Substitutions in a minibinder against a Methanosphaera metal-binding protein

The site on this metal-binding protein from Methanosphaera posed a problem of mixed chemistry. Its helices and loops interspersed nonpolar side chains with charged and polar ones, so a 63-residue minibinder had to cover greasy surface without stranding groups that need hydrogen bonds. All structures and binding effects described here were computed and would need confirming by experiment.

Target sequence: MSNIEYEVKRQRKTLTTKEFYDRFSNFEVVQGYCRGCSRYNTNYSCSPLDIDIQNYIESYDYIDIVITQLFFNKEDYQAIYSPDELNDILNNTFFIEKKKTVDILLDEEKKYVKSECITGPCNYCRSDCKKEYDECIHPEIRRYSLASLGIDSAKILKDLFNIDLILIEGKLPKYLNNVSSILYSK

Starting binder sequence: MKKVIAVQYDSRVEFYVLDGEDSDEYTVKTYDINPLTGEESEIFAKKIPRDIVEEALEFLRSR

Predicted structure:
Amino acid sequence: MSNIEYEVKRQRKTLTTKEFYDRFSNFEVVQGYCRGCSRYNTNYSCSPLDIDIQNYIESYDYIDIVITQLFFNKEDYQAIYSPDELNDILNNTFFIEKKKTVDILLDEEKKYVKSECITGPCNYCRSDCKKEYDECIHPEIRRYSLASLGIDSAKILKDLFNIDLILIEGKLPKYLNNVSSILYSK
Amino acid sequence: MKKVIAVQYDSRVEFYVLDGEDSDEYTVKTYDINPLTGEESEIFAKKIPRDIVEEALEFLRSR
Repeated sequence: MSNIEYEVKRQRKTLTTKEFYDRFSNFEVVQGYCRGCSRYNTNYSCSPLDIDIQNYIESYDYIDIVITQLFFNKEDYQAIYSPDELNDILNNTFFIEKKKTVDILLDEEKKYVKSECITGPCNYCRSDCKKEYDECIHPEIRRYSLASLGIDSAKILKDLFNIDLILIEGKLPKYLNNVSSILYSK
Repeated sequence: MKKVIAVQYDSRVEFYVLDGEDSDEYTVKTYDINPLTGEESEIFAKKIPRDIVEEALEFLRSR
């Protein structure tokens, strides 16, 4: 059981949905690497989507983008970890902090006339709902990921927050980032 | 020797496992949480052709 210490930094920025889509939609590139994802074409919240993505996003007035960064100590991000060790570390670090951010954003949905969080792919009906159903049977619960909407999260991190994405290749990276958001109209 | 790459996306982590240098596919595993309940998601695993995964990883590395 890993006892990895970390520090958390949260940042938040607001854009109009029109500016957000114009700057960060990169459908061809994002769908390109979504094909390498285990959840591609398995559920109604992951790529490929059968909705008008631009209209979905721009039907809201604003988007708040929330970045949650975790910073690790040098002795921890220099070590090599097995996949099981990495997963255990992530369950005790990244996913703890992601849940906190998601809980905040889901509570914020209640403040607006019209709103919807983009928190990551839906896990409500288990992973393969396209095997079970011809359409999403829980449209009020389903939430999308930024990637499923063709949004370039790496560009968001770089352009808005000056954060470089780091790939994990057997080591814990110096930092991890969760990118979440809430679409809303006042 | 297994090759394992972990990629942190905006909301989840994917593990790409190649069981041998000559294998023609990756086992791709997803870890995530259920945003409504807060429970950790089951591991989602799928076999994906090697060329598709390596093309996707090349896009990620080039960013």

Each variant was made from, and compared with, the best design so far. Substituted positions always belong to the binder.

1. Modelling suggested that E to R at position 14 greatly hindered recognition of the target. The glutamate, in the second strand, had hydrogen-bonded to target S38. With arginine the binder could not be placed reliably, so contacts offered no explanation, although a long cation may have been unwelcome near target R35 and R39.

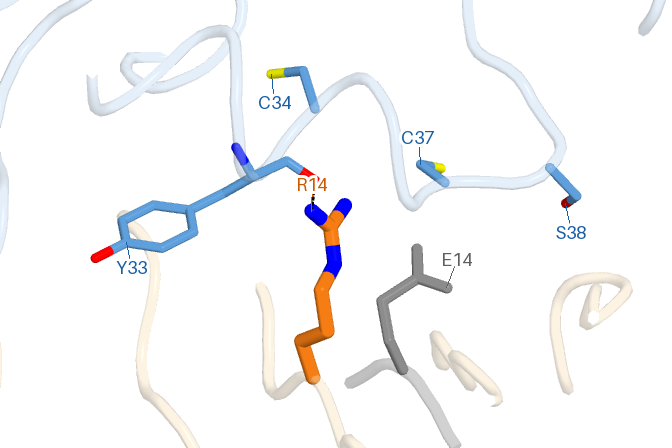
E to R at position 14 beside target Y33, C34, C37 and S38, with the old side chain gray, the new one orange and target residues blue. In every panel, a dashed line is a polar contact in that particular model; the text goes by what most predictions agree on, which may be fewer bonds.

2. K to E at position 46 with A to G at position 56 gave poorer predicted binding. The lysine had touched target S38 and hydrogen-bonded to the backbone of Y40, while the helical alanine lay against target Y33. The new complex was too uncertain to interpret, and neither substitution could be blamed alone.

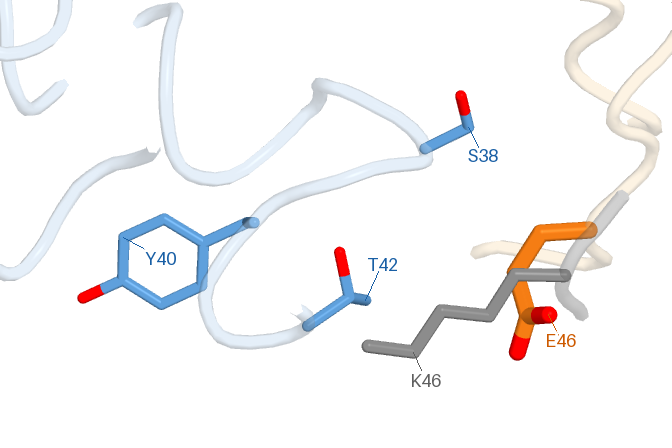
K to E at position 46, with target S38, Y40 and T42.

3. A to L at position 6 with V to G at position 28 did essentially nothing to predicted binding. Leucine kept the first strand's backbone hydrogen bond to target I168 but added no steady side-chain contact. Glycine gave up most of the contact with target S38, while binder E14 and Y16 gained hydrogen bonds to the target backbone. Neither substitution was kept.

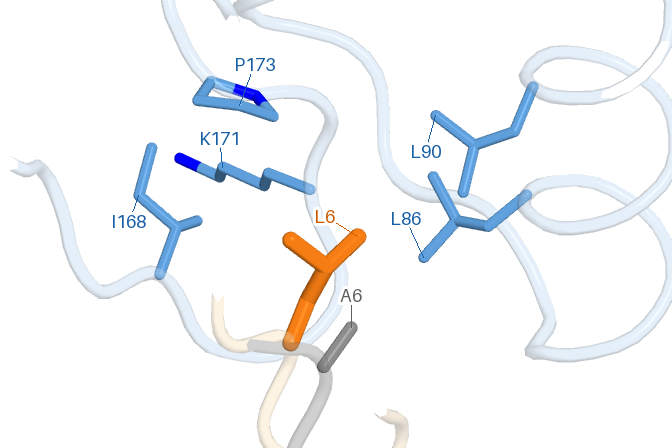
A to L at position 6, with target L86, L90, I168, K171 and P173.

4. Carrying A to F at position 6, the binder was predicted to attach far more firmly. Alanine had contacted only target I168, whereas the ring reached L90, P173 and L176, probably filling nonpolar space that a methyl group left empty. Binder Y9 also gained contacts with target S153 and A154. This became the best design so far.

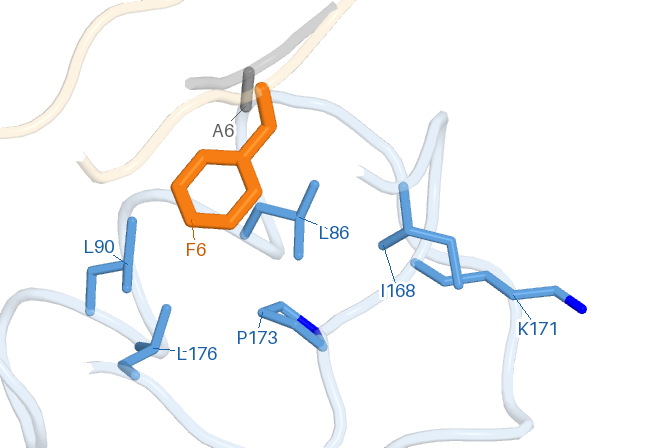
A to F at position 6, with target L86, L90, I168, K171, P173 and L176.

5. R to W at position 63 produced no net change in computed binding. The terminal arginine had formed a salt bridge with target D152 and touched A154. Tryptophan hydrogen-bonded to D152 and extended to K155 and K158, perhaps making up for the lost charge pair with broader contact. Arginine was retained.

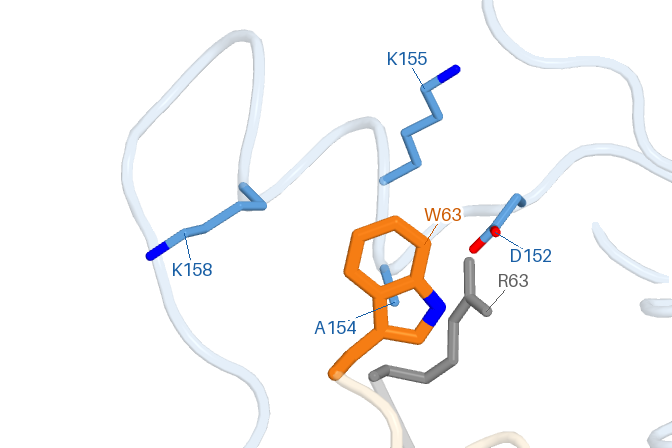
R to W at position 63, with target D152, A154, K155 and K158.

6. The model suggested that A to S at position 45 did not appreciably affect recognition. Both side chains, in the fourth strand, only grazed target S38, and the added hydroxyl found no partner on the target. Alanine stayed.

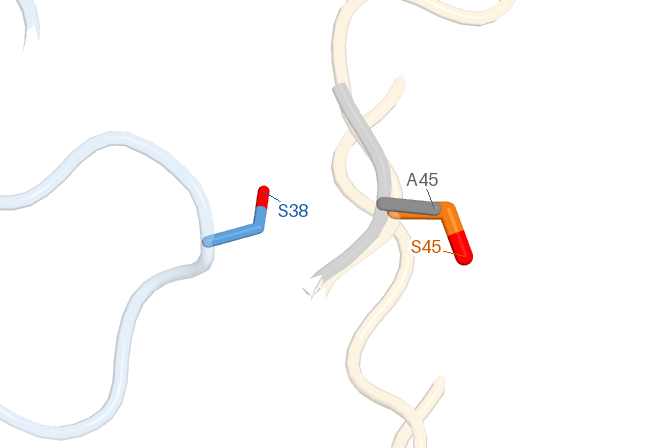
A to S at position 45, with target S38.

7. S to G at position 11 gave better predicted binding. This loop residue lost its hydrogen bond to the backbone of target T119 but kept its own backbone bond to K98. Neighbouring binder D10 exchanged a backbone bond with target V179 for a hydrogen bond to S145 and contact with A147. Glycine's conformational freedom may have let the turn settle differently, and it was carried forward.

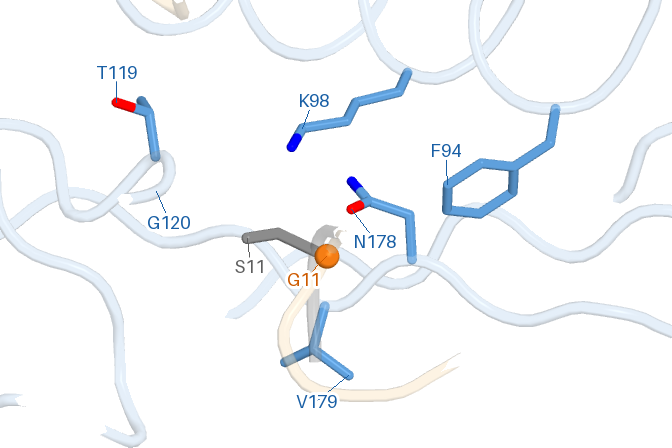
S to G at position 11, with target F94, K98, T119, G120, N178 and V179.

8. F to Q at position 15 left computed binding about the same. Phenylalanine had rested against target P83 and L86, whereas glutamine only brushed P83 and N87. Binder F6 shifted from target P173 and L176 towards P83, N87 and I168, possibly compensating for the missing ring. The substitution was not adopted at this step.

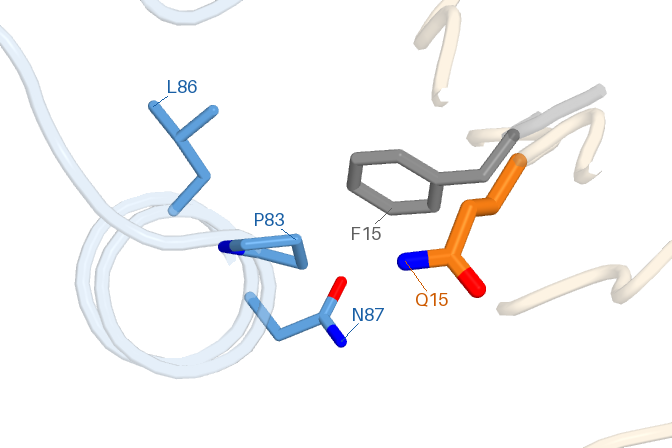
F to Q at position 15, with target P83, L86 and N87.

9. With Q to P at position 8, F to Q at position 15 and E to P at position 40, the binder was expected to attach more firmly. P8 kept contact with target F94 and gained I168, giving up L176 and a hydrogen bond to the backbone of N177. Q15 lost the contacts with target P83 and L86, and position 40 had no stable contact before or after. Since Q15 alone had been neutral, one or both prolines probably contributed, perhaps by restraining the backbone. All three were carried forward.

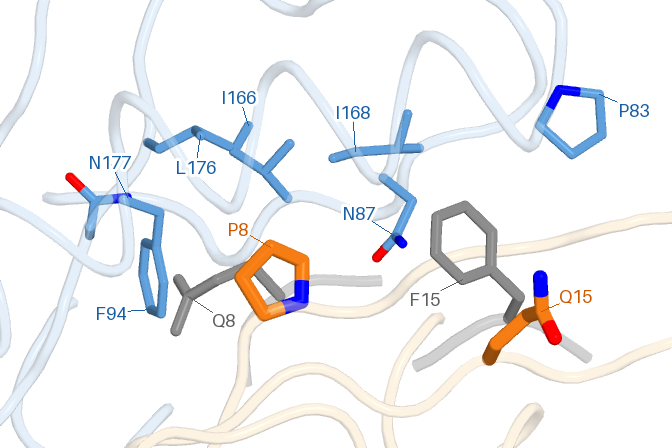
Q to P at position 8 and F to Q at position 15, with target P83, N87, F94, I166, I168, L176 and N177.

10. L to M at position 36 produced neither a clear gain nor a clear loss in predicted binding. Both loop side chains met target Y124, and methionine also reached L106. That extra contact apparently counted for little, and leucine remained.

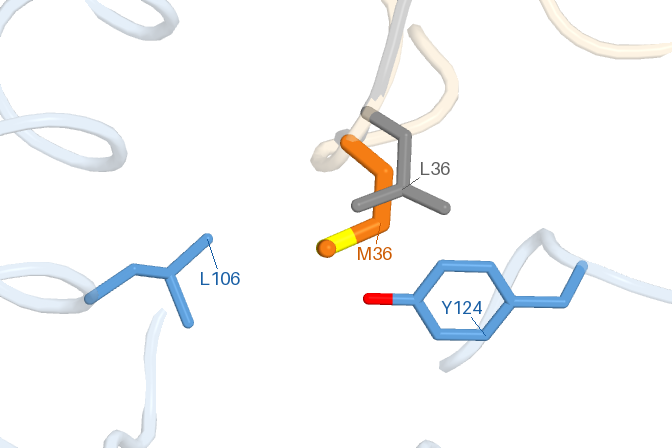
L to M at position 36, with target L106 and Y124.

11. Modelling suggested that F to L at position 6 with R to M at position 12 hindered recognition. Leucine kept target L86 and I168 but no longer reached P83, N87 or L90. Methionine kept target P121 but lost arginine's contact and hydrogen bond with Y33. The result agreed with a preference for a ring at position 6, though either substitution could have caused it. Both were discarded.

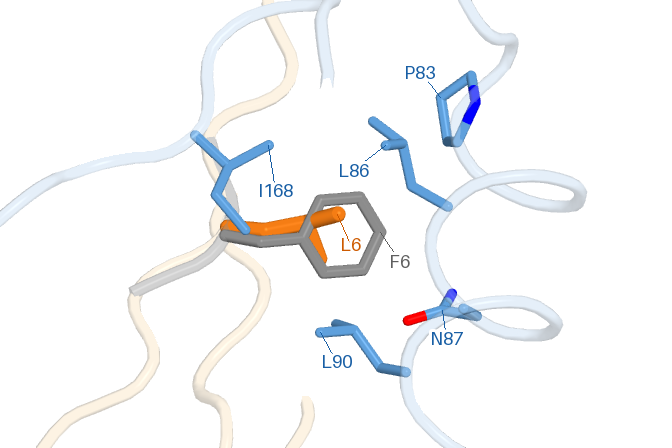
F to L at position 6, with target P83, L86, N87, L90 and I168.

12. Y to F at position 9, V to I at position 28 and N to D at position 34 together gave poorer predicted binding. F9 kept tyrosine's contacts with target Y33, A154 and L165, and I28 kept S38 but lost C37. N34 had scarcely met target N123, whereas D34 formed a salt bridge with R126. Binder R12 also lost its hold on target Y33. The contacts did not single out a cause, and none of the three was kept.

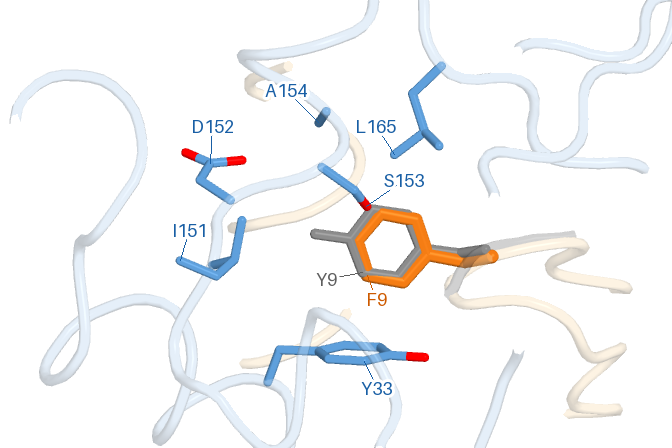
Y to F at position 9, with target Y33, I151, D152, S153, A154 and L165.

13. E to N at position 14 with F to A at position 44 improved computed binding. E14 had by then lain against target C37, while N14 hydrogen-bonded to Y33. Binder R12 moved from target Y33 to C37 and S145. A44 touched target R39, where phenylalanine had lacked a lasting contact. A short, neutral amide may have suited position 14 better than either longer charged residue, but its effect was not isolated. Both substitutions were carried forward.

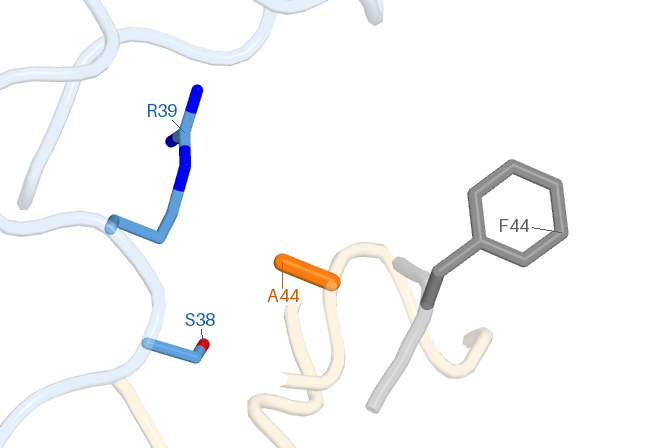
F to A at position 44, with target S38 and R39.

14. Carrying P to D at position 40, the binder was predicted to attach less firmly. In the best design so far, proline had come to rest against target N91 and F95, whereas aspartate hardly reached N91. Binder I43 and A44 also lost contacts with target N123 and R39, respectively. A carboxylate was probably a poor replacement for a rigid, nonpolar ring beside target F95, and proline was retained.

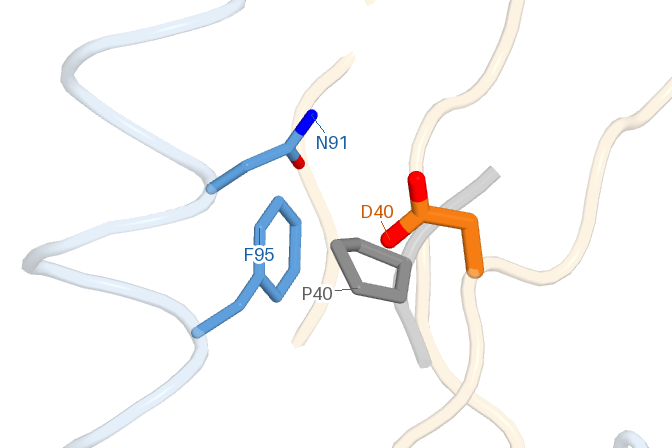
P to D at position 40, with target N91 and F95.

15. D to F at position 10, Y to H at position 31 and F to K at position 59 produced a large loss in predicted binding. D10 had hydrogen-bonded to target S145 and the backbones of L146 and A147, whereas F10 only touched V179. H31 kept target N87 and F95 and added a hydrogen bond to N87. K59 kept target Y33 but lost V29 and D152, and binder F6 came away from target I168. Losing the aspartate's hydrogen bonds was a plausible cause, though not separable from the other changes. All three were rejected.

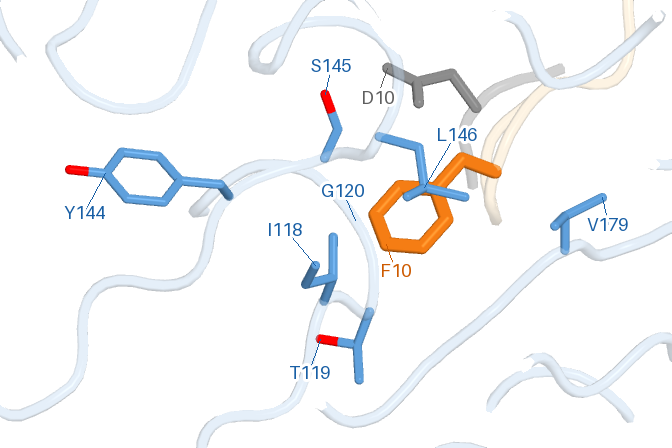
D to F at position 10, with target I118, T119, G120, Y144, S145, L146 and V179.

Variant 13 was the best overall, with a confidently modelled interface and far better predicted binding than the start. It carried F6, P8, G11, N14, Q15, P40 and A44.

Final binder sequence: MKKVIFVPYDGRVNQYVLDGEDSDEYTVKTYDINPLTGEPSEIAAKKIPRDIVEEALEFLRSR

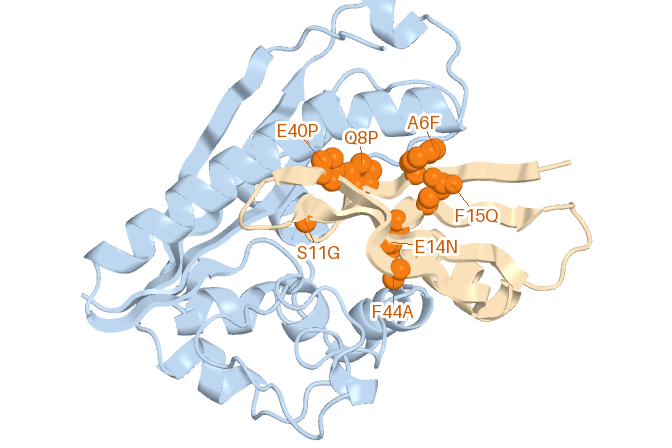
The final complex, with the target pale blue, the binder pale orange and side chains that differ from the start as orange spheres.

The predictions most clearly favored an aromatic ring at binder position 6, against target L86, L90 and I168. They also favored glycine at position 11, and proline over aspartate at position 40, beside target F95. Proline at 8, asparagine at 14 and alanine at 44 were supported only in combination. So was keeping aspartate at 10 for the target's S145 to A147 segment, arginine at 12 beside it, and phenylalanine at 59 against target V29 and Y33. Binder V13, Y31 and I33 supplied further nonpolar contact around target F95. Positions 15, 36, 45 and 63 tolerated the alternatives tried. The predictions argued against arginine at 14 and, less directly, against shrinking the ring at 6 or putting a nonpolar residue at 10.